# A nanobody against acylphosphatase: swaps at the interface

The starting design is a 123-residue nanobody (VHH) that sits across a helix and a neighbouring strand of an insect (Endopterygota) acylphosphatase. All structures and outcomes here are computed, and none comes from an experiment.

Target sequence: MSTKQIFSLDFEVFGKVQGVFFRKHTEKQAKLLGLRGWCMNTSQGTVRGQMEGALDKVNEMKFWLQSKGSPKSRIDKAVFSEMKEIPDYSFNAFTIKH

Starting design: QVKLEESGGGSVQAGGSLRLSCAASGHTYSIYAMGWFRQVPGKEREGVARISSDDRYIWYADSVRDRFTISQDNAKNTVYLQMNSLKLEDTAIYYCTLDLERRGRPLIIERVWGQGTQVTVSS

Modelled complex:
């Protein structure tokens, strides 16, 4: 039985992030880090989502979202909710919402 | 008010090395990241490398991995970019960045940009 805590963080990423496979690369990175949640394009030209997982992995993903994205993307800024501990996962996987 | 001052740019032959420095002043945030972007005229800026203030997270663009090394001296609020094995395609204006976590709801990561320093790699 795991004693590790689960953390949740909402995010929104600004820049050249639509039409450049940013959501696909986000999904790939989240899966590599063992994170669950979702991301989607917004009508404002941003990508937003939610991630859940171990603290160190959520922090690593938070750093990644500000750094790389997809090959043709450009990250201008990111906005995050306050990180909060949750008792159980809310999601089974990390998925792209349409 | 936060200021970034880059130095260390210049001209070098392919295969050579340069070290860029950037000193940050005017902030008191404990959680931040510093990094480097570059821009070739007519192209969009691209990320080069980033490092978190606690040294736990370092990121490199694939095009520079194993050739460039980012490091920092937190006592001086200074980030460095050691650029080795320089190639013609590394020619660009290099910008220092400082990413600050601004408290609030939501938390906003505010990116501050330096003025840029030219790196020119010639054959």
């Amino acid at each position: 039985m795991s004693t590790k805590q689960i953390f949740s963080l909402d995010f929104e990423v600004f820049g050249k992030v639509q039409g450049v496979f940013f959501r696909k690369h986000t999904e790939k990175q989240a899966k590599l880090l063992g994170l669950r949640g979702w991301c989607m394009n917004t009508s404002q030209g941003t990508v937003r989502g939610q991630m859940e997982g171990a603290l160190d992995k959520v922090n690593e993903m938070k750093f990644w979202l500000q750094s790389k994205g997809s090959p043709k993307s450009r990250i201008d800024k990111a906005v995050f909710s306050e990180m909060k501990e949750i008792p159980d996962y809310s999601f089974n996987a990390f998925t792209i919402k349409h | 008010q936060v200021k970034l001052e880059e130095s260390g740019g210049g001209s070098v032959q392919a295969g050579g090395s340069l070290r860029l420095s950037c000193a940050a002043s005017g902030h008191t945030y404990s959680i931040y990241a510093m990094g480097w972007f570059r821009q070739v005229p007519g192209k969009e800026r691209e990320g080069v490398a980033r490092i978190s203030s606690d040294d736990r997270y370092i990121w490199y663009a694939d095009s520079v991995r194993d050739r460039f090394t980012i490091s920092q001296d937190n006592a001086k609020n200074t980030v460095y970019l050691q650029m080795n094995s320089l190639k013609l395609e590394d020619t660009a204006i290099y910008y220092c960045t400082l990413d600050l976590e601004r408290r609030g709801r939501p938390l906003i990561i505010e990116r501050v940009w330096g003025q840029g320093t030219q790196v020119t790699v010639s054959s």

Numbering runs sequentially along each chain, with no antibody scheme, and residues belong to the binder unless marked as the target's.

CDR2 covers the helix, with R50, S52, Y57 and W59 gathered around target F63. CDR3 runs along the strand, where L107 and I109 make backbone hydrogen bonds to target F80 and A78. Framework residue E44 forms salt bridges with target K16 and R74. Each mutant is built on the best design so far, called the baseline, and compared with it.

## S52T+R111G

The sequence containing S52T+R111G is predicted to bind far more loosely. In the baseline, S52 rests against target F63, and R111 hydrogen-bonds to the backbone of target Q66 and I75. Threonine adds bulk and glycine removes a side chain altogether, but the mutant cannot be placed reliably and the two effects cannot be separated.

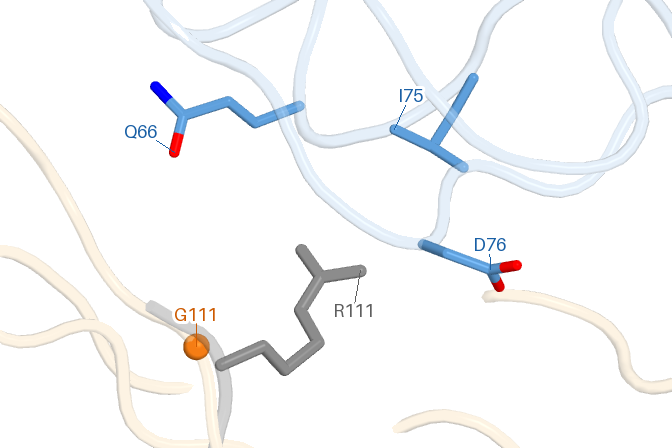
R111G is overlaid on the earlier pose near target Q66, I75 and D76, with the old side chain gray, the new residue orange and the target blue. These views use one predicted model apiece and draw its polar contacts as dashes; the text follows the consensus of the predictions, so the two can differ.

## Y57N

For Y57N, the computed result is a large loss in binding relative to the baseline. Y57 lies against target N59, E60 and F63 and hydrogen-bonds to the backbone of target D56. The mutant has no dependable pose, possibly because asparagine is too small and polar to cover this stretch of helix.

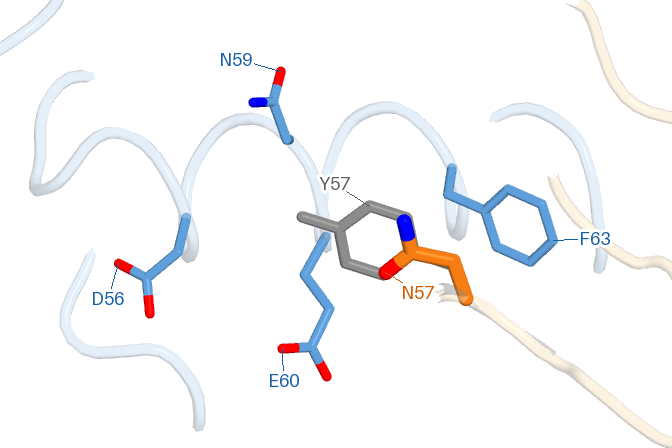
Y57N is overlaid on the earlier pose beside target D56, N59, E60 and F63.

## Y57I+L107T

Introduced together, Y57I+L107T is a setback for predicted binding. The swaps remove the ring lying on the helix and put a smaller, polar residue where the backbone pairs with target F80. The new contacts are uncertain, and either swap could be responsible.

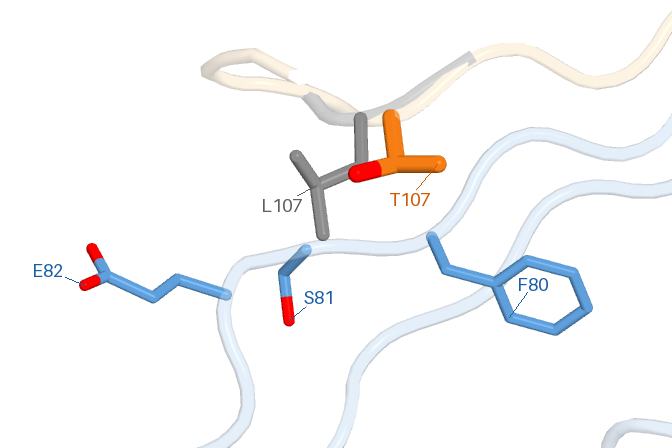
L107T is shown with target F80, S81 and E82.

## Y57F

The Y57F mutant is predicted to bind far more tightly and becomes the baseline. Losing the hydroxyl removes the hydrogen bond to target D56, while the ring stays against target N59, E60 and F63. In CDR3, L107 gains packing against target F80, and I108 against target K77. The ring appears to matter more than the hydrogen bond, and some of the gain may come from this altered seating.

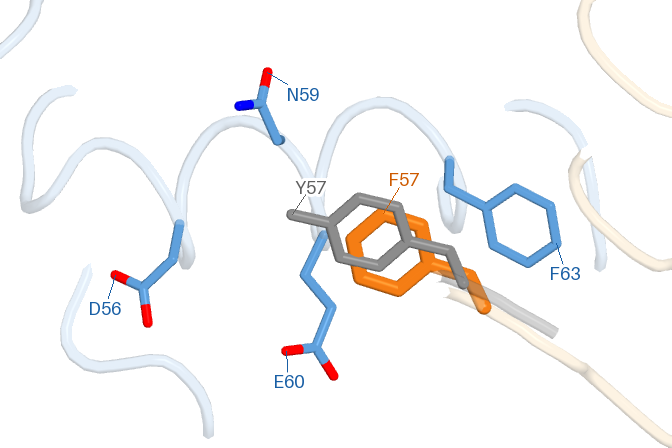
Y57F is shown with target D56, N59, E60 and F63.

## E101Q

Modelled binding for E101Q shows a large loss against the baseline. Neither glutamate nor glutamine at this CDR3 position keeps a steady contact with the target, although R105 now meets target E82. The contacts do not explain the loss.

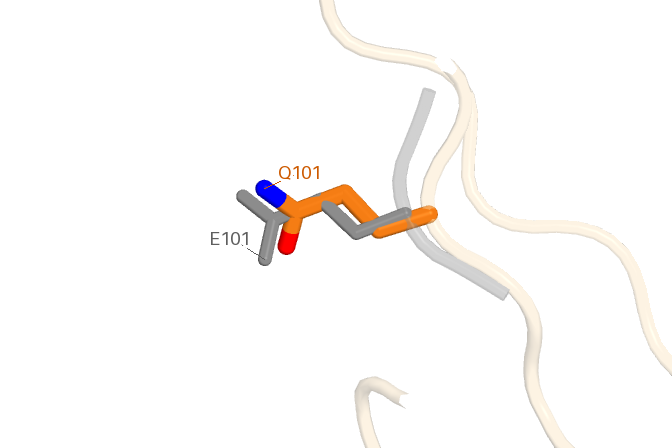
E101Q is shown with no target residue near enough to draw.

## I109D

I109D is a severe setback for predicted binding. I109 packs against target Q66 and F80 while its backbone pairs with target A78. The mutant finds no convincing pose, plausibly because burying a carboxylate beside an aromatic ring is costly.

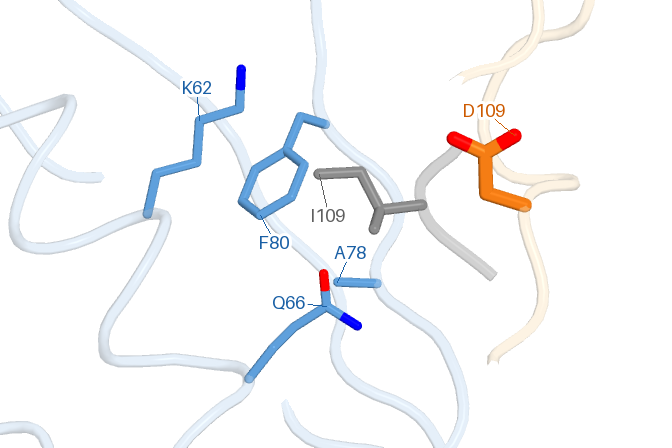
I109D is overlaid on the earlier pose among target K62, Q66, A78 and F80.

## I108M

With I108M, the nanobody is expected to bind much more loosely. The side chain's contact moves from target K77 to target V79. That shift alone explains little, since isoleucine also touches target V79 in the starting design. A β-branched residue may hold this extended segment in shape better than flexible methionine does.

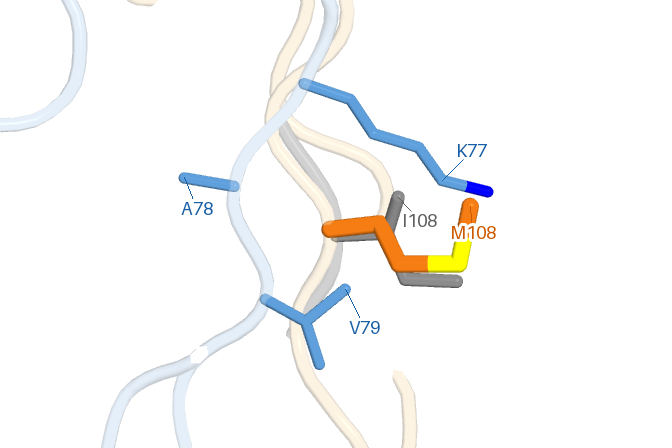
I108M is shown with target K77, A78 and V79.

## R111Y

For R111Y, the prediction is a large loss in binding. In the baseline, R111 hydrogen-bonds to the backbone of target Q66 and I75, and both packs against and pairs backbones with target D76. The mutant cannot be placed with confidence, and a rigid ring may simply fit poorly between helix and strand.

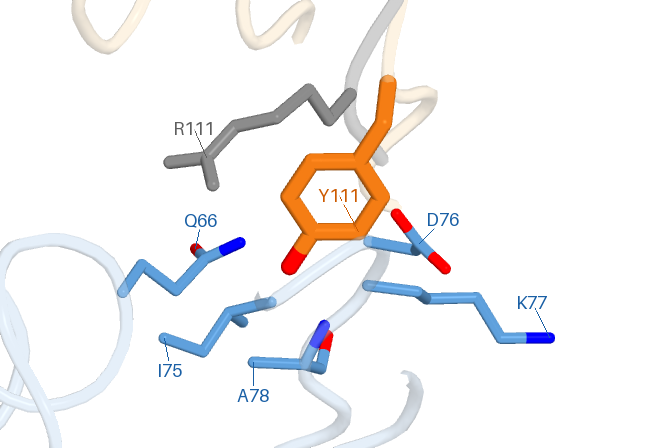
R111Y is overlaid on the earlier pose near target Q66 and I75 through A78.

## R111T

R111T is a neutral change for predicted binding and is not carried forward. Threonine keeps the backbone pairing with target D76 and hydrogen-bonds to target Q66. Elsewhere, R50, W59 and D99 gain hydrogen bonds to target S67, while R50 leaves target F63. Arginine's length and charge therefore seem dispensable here.

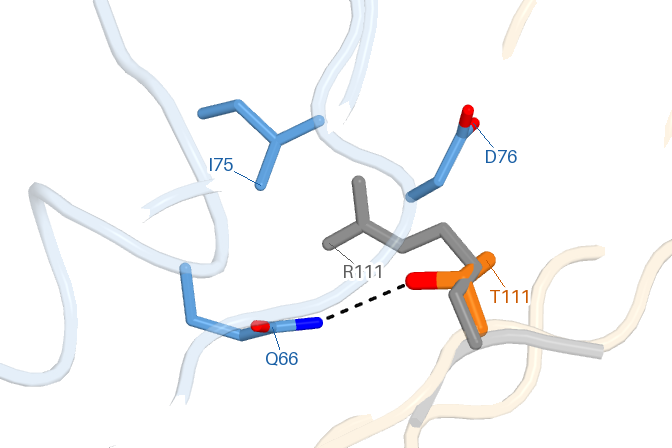
R111T is shown with target Q66, I75 and D76.

## P106Y+L107I

The sequence containing P106Y+L107I is predicted to bind more tightly, and both swaps enter the baseline. Y106 lies on target V79, as proline did. I107 keeps the backbone bond and packing with target F80 and also reaches target E82. Tyrosine offers more surface and both new residues suit an extended strand, but neither can be credited alone.

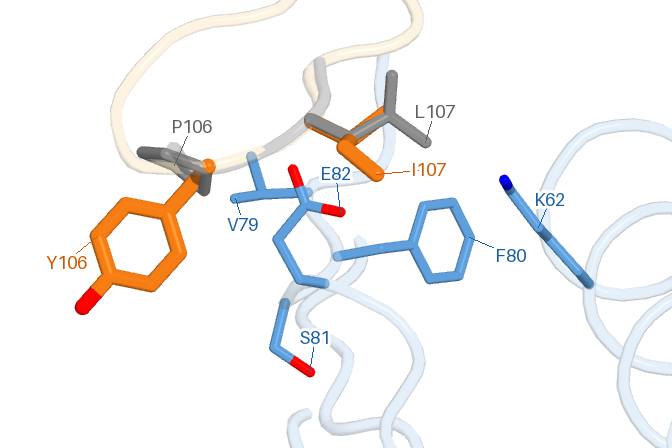
P106Y+L107I is shown with target K62 and V79 through E82.

## R50N

Computed binding for R50N shows a gain, and this mutant becomes the baseline. Arginine touches target F63 and S67, whereas asparagine touches only the serine. W59 gains a hydrogen bond to target S67, and R111 loses its bonds to the backbone of target Q66 and I75. A shorter, neutral residue may let CDR2 settle more comfortably on the helix.

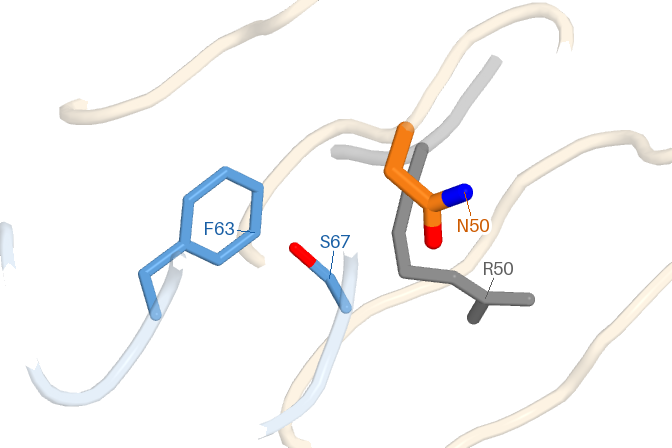
R50N is shown with target F63 and S67.

## Y32R+R111K

Y32R+R111K is a major setback for modelled binding. In the baseline, Y32 of CDR1 packs against target K62, F63 and Q66 and hydrogen-bonds to the backbone of target F63. R32 only grazes target Q66, and D99 loses its packing there, although I108 gains contact with target K77. K111 preserves the backbone pairing with target D76. The lost ring is the likelier cause, but this mutant does not isolate it.

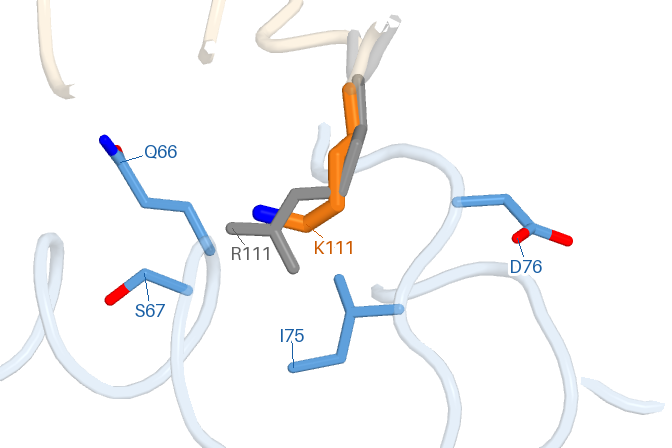
R111K is shown with target Q66, S67, I75 and D76.

## I51V

The I51V mutant is predicted to bind about as tightly as the baseline, which stays in place. Both side chains only brush target F63, so trimming a methyl group probably changes little at the interface.

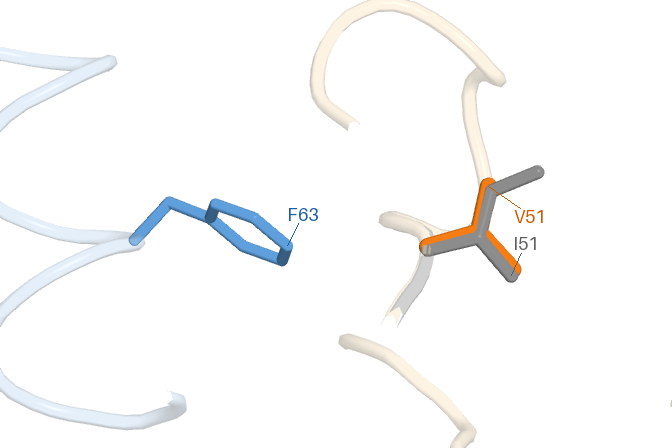
I51V is shown with target F63.

## S52W

For S52W, computed binding falls far below the baseline. The small S52 sits directly against target F63, and the mutant has no reliable pose. An indole ring probably crowds the helix.

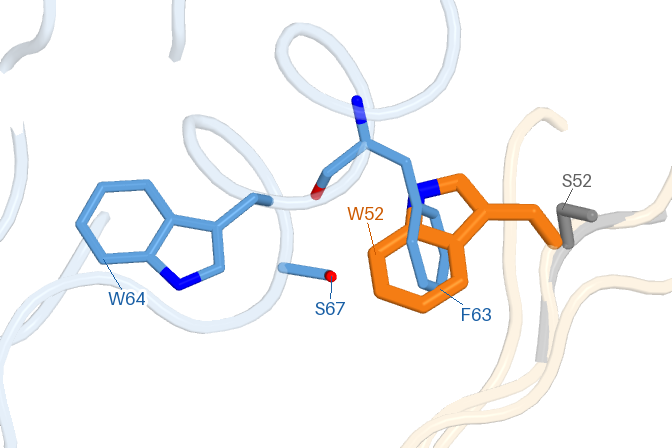
S52W is overlaid on the earlier pose beside target F63, W64 and S67.

## S52W+R111W

Introduced together, S52W+R111W is a large setback for predicted binding. Bulky rings replace the serine against target F63 and the arginine paired with target D76, and no trustworthy pose emerges. S52W is damaging by itself, so this says little about R111W.

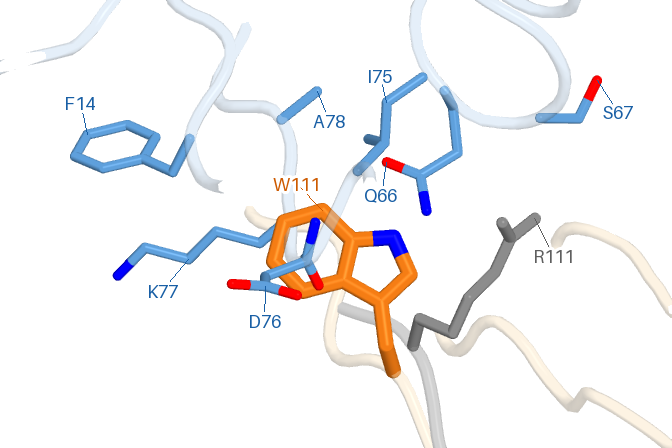
R111W is overlaid on the earlier pose near target F14, Q66, S67 and I75 through A78.

## F57L

With F57L, predicted binding is essentially unchanged, and the baseline keeps F57. Leucine holds on to target E60 and F63 but loses target N59, while I108 picks up target K77. A sizeable aliphatic side chain can apparently stand in for the ring.

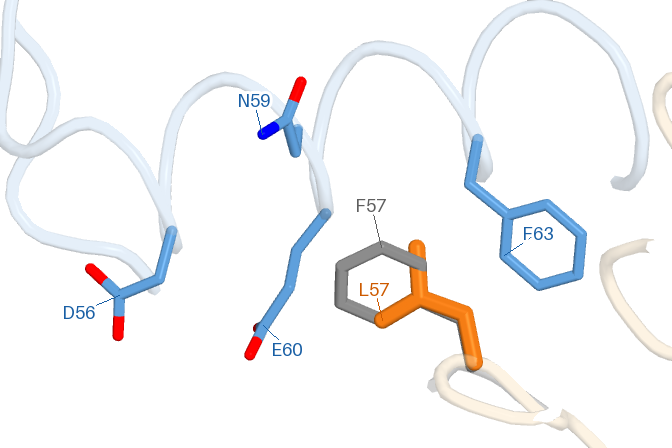
F57L is shown with target D56, N59, E60 and F63.

## F57Y

Modelled binding for F57Y is on a par with the baseline, and the swap is not kept. Tyrosine restores the hydrogen bond to the backbone of target D56 and retains the ring's packing. Phenylalanine's large earlier advantage thus seems to depend on the surrounding sequence, which has since changed at positions 50, 106 and 107. The local contacts do not explain the difference.

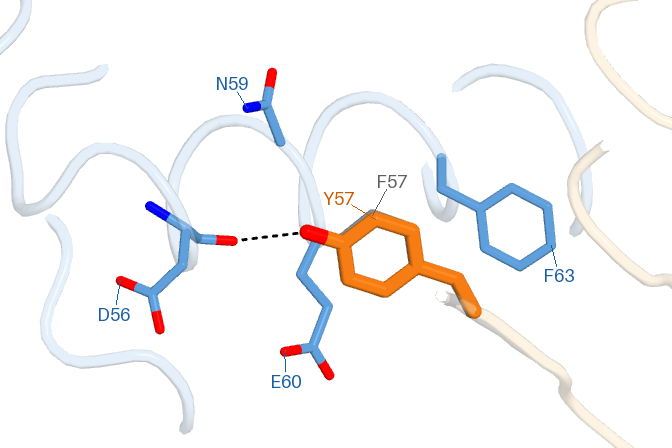
F57Y is shown with target D56, N59, E60 and F63.

## F57H

F57H is neutral for predicted binding, so the baseline stands. Histidine covers target N59, E60 and F63 as phenylalanine does, which suggests that a more polar ring is acceptable if it fills the same space.

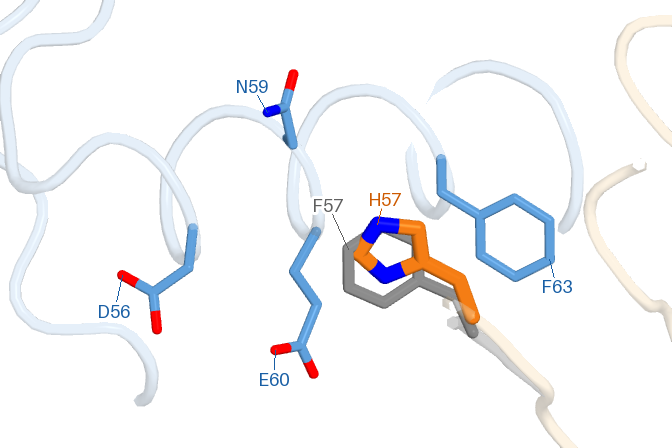
F57H is shown with target D56, N59, E60 and F63.

## The final design: R50N+Y57F+P106Y+L107I

The best design carries R50N+Y57F+P106Y+L107I. It is predicted to bind far better than the start, and its interface is modelled with confidence.

Final sequence: QVKLEESGGGSVQAGGSLRLSCAASGHTYSIYAMGWFRQVPGKEREGVANISSDDRFIWYADSVRDRFTISQDNAKNTVYLQMNSLKLEDTAIYYCTLDLERRGRYIIIERVWGQGTQVTVSS

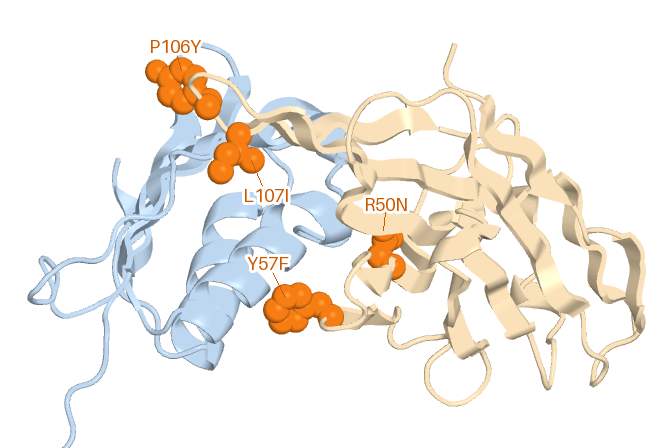
The final complex is shown with the target pale blue, the binder pale orange and the side chains changed from the start as orange spheres.

## What this target wants from a binder

On the helix, the predictions favor surrounding target F63 with Y32, W59 and a ring or leucine at position 57. Between these large residues they favor compact ones: serine at 52, and asparagine at 50 beside target S67.

On the strand, they favor backbone pairing from positions 107, 109 and 111 to target F80, A78 and D76. The preferred side chains are the Y106 and I107 pair over target V79 and F80, isoleucine at 108, and hydrophobic I109 against target Q66 and F80. Position 111 accepts arginine or threonine.

The predictions argue against tryptophan at 52, asparagine at 57, methionine at 108, aspartate at 109, tyrosine at 111 and the Y32R+R111K combination. They also favor keeping E101, even though it has no steady contact with the target.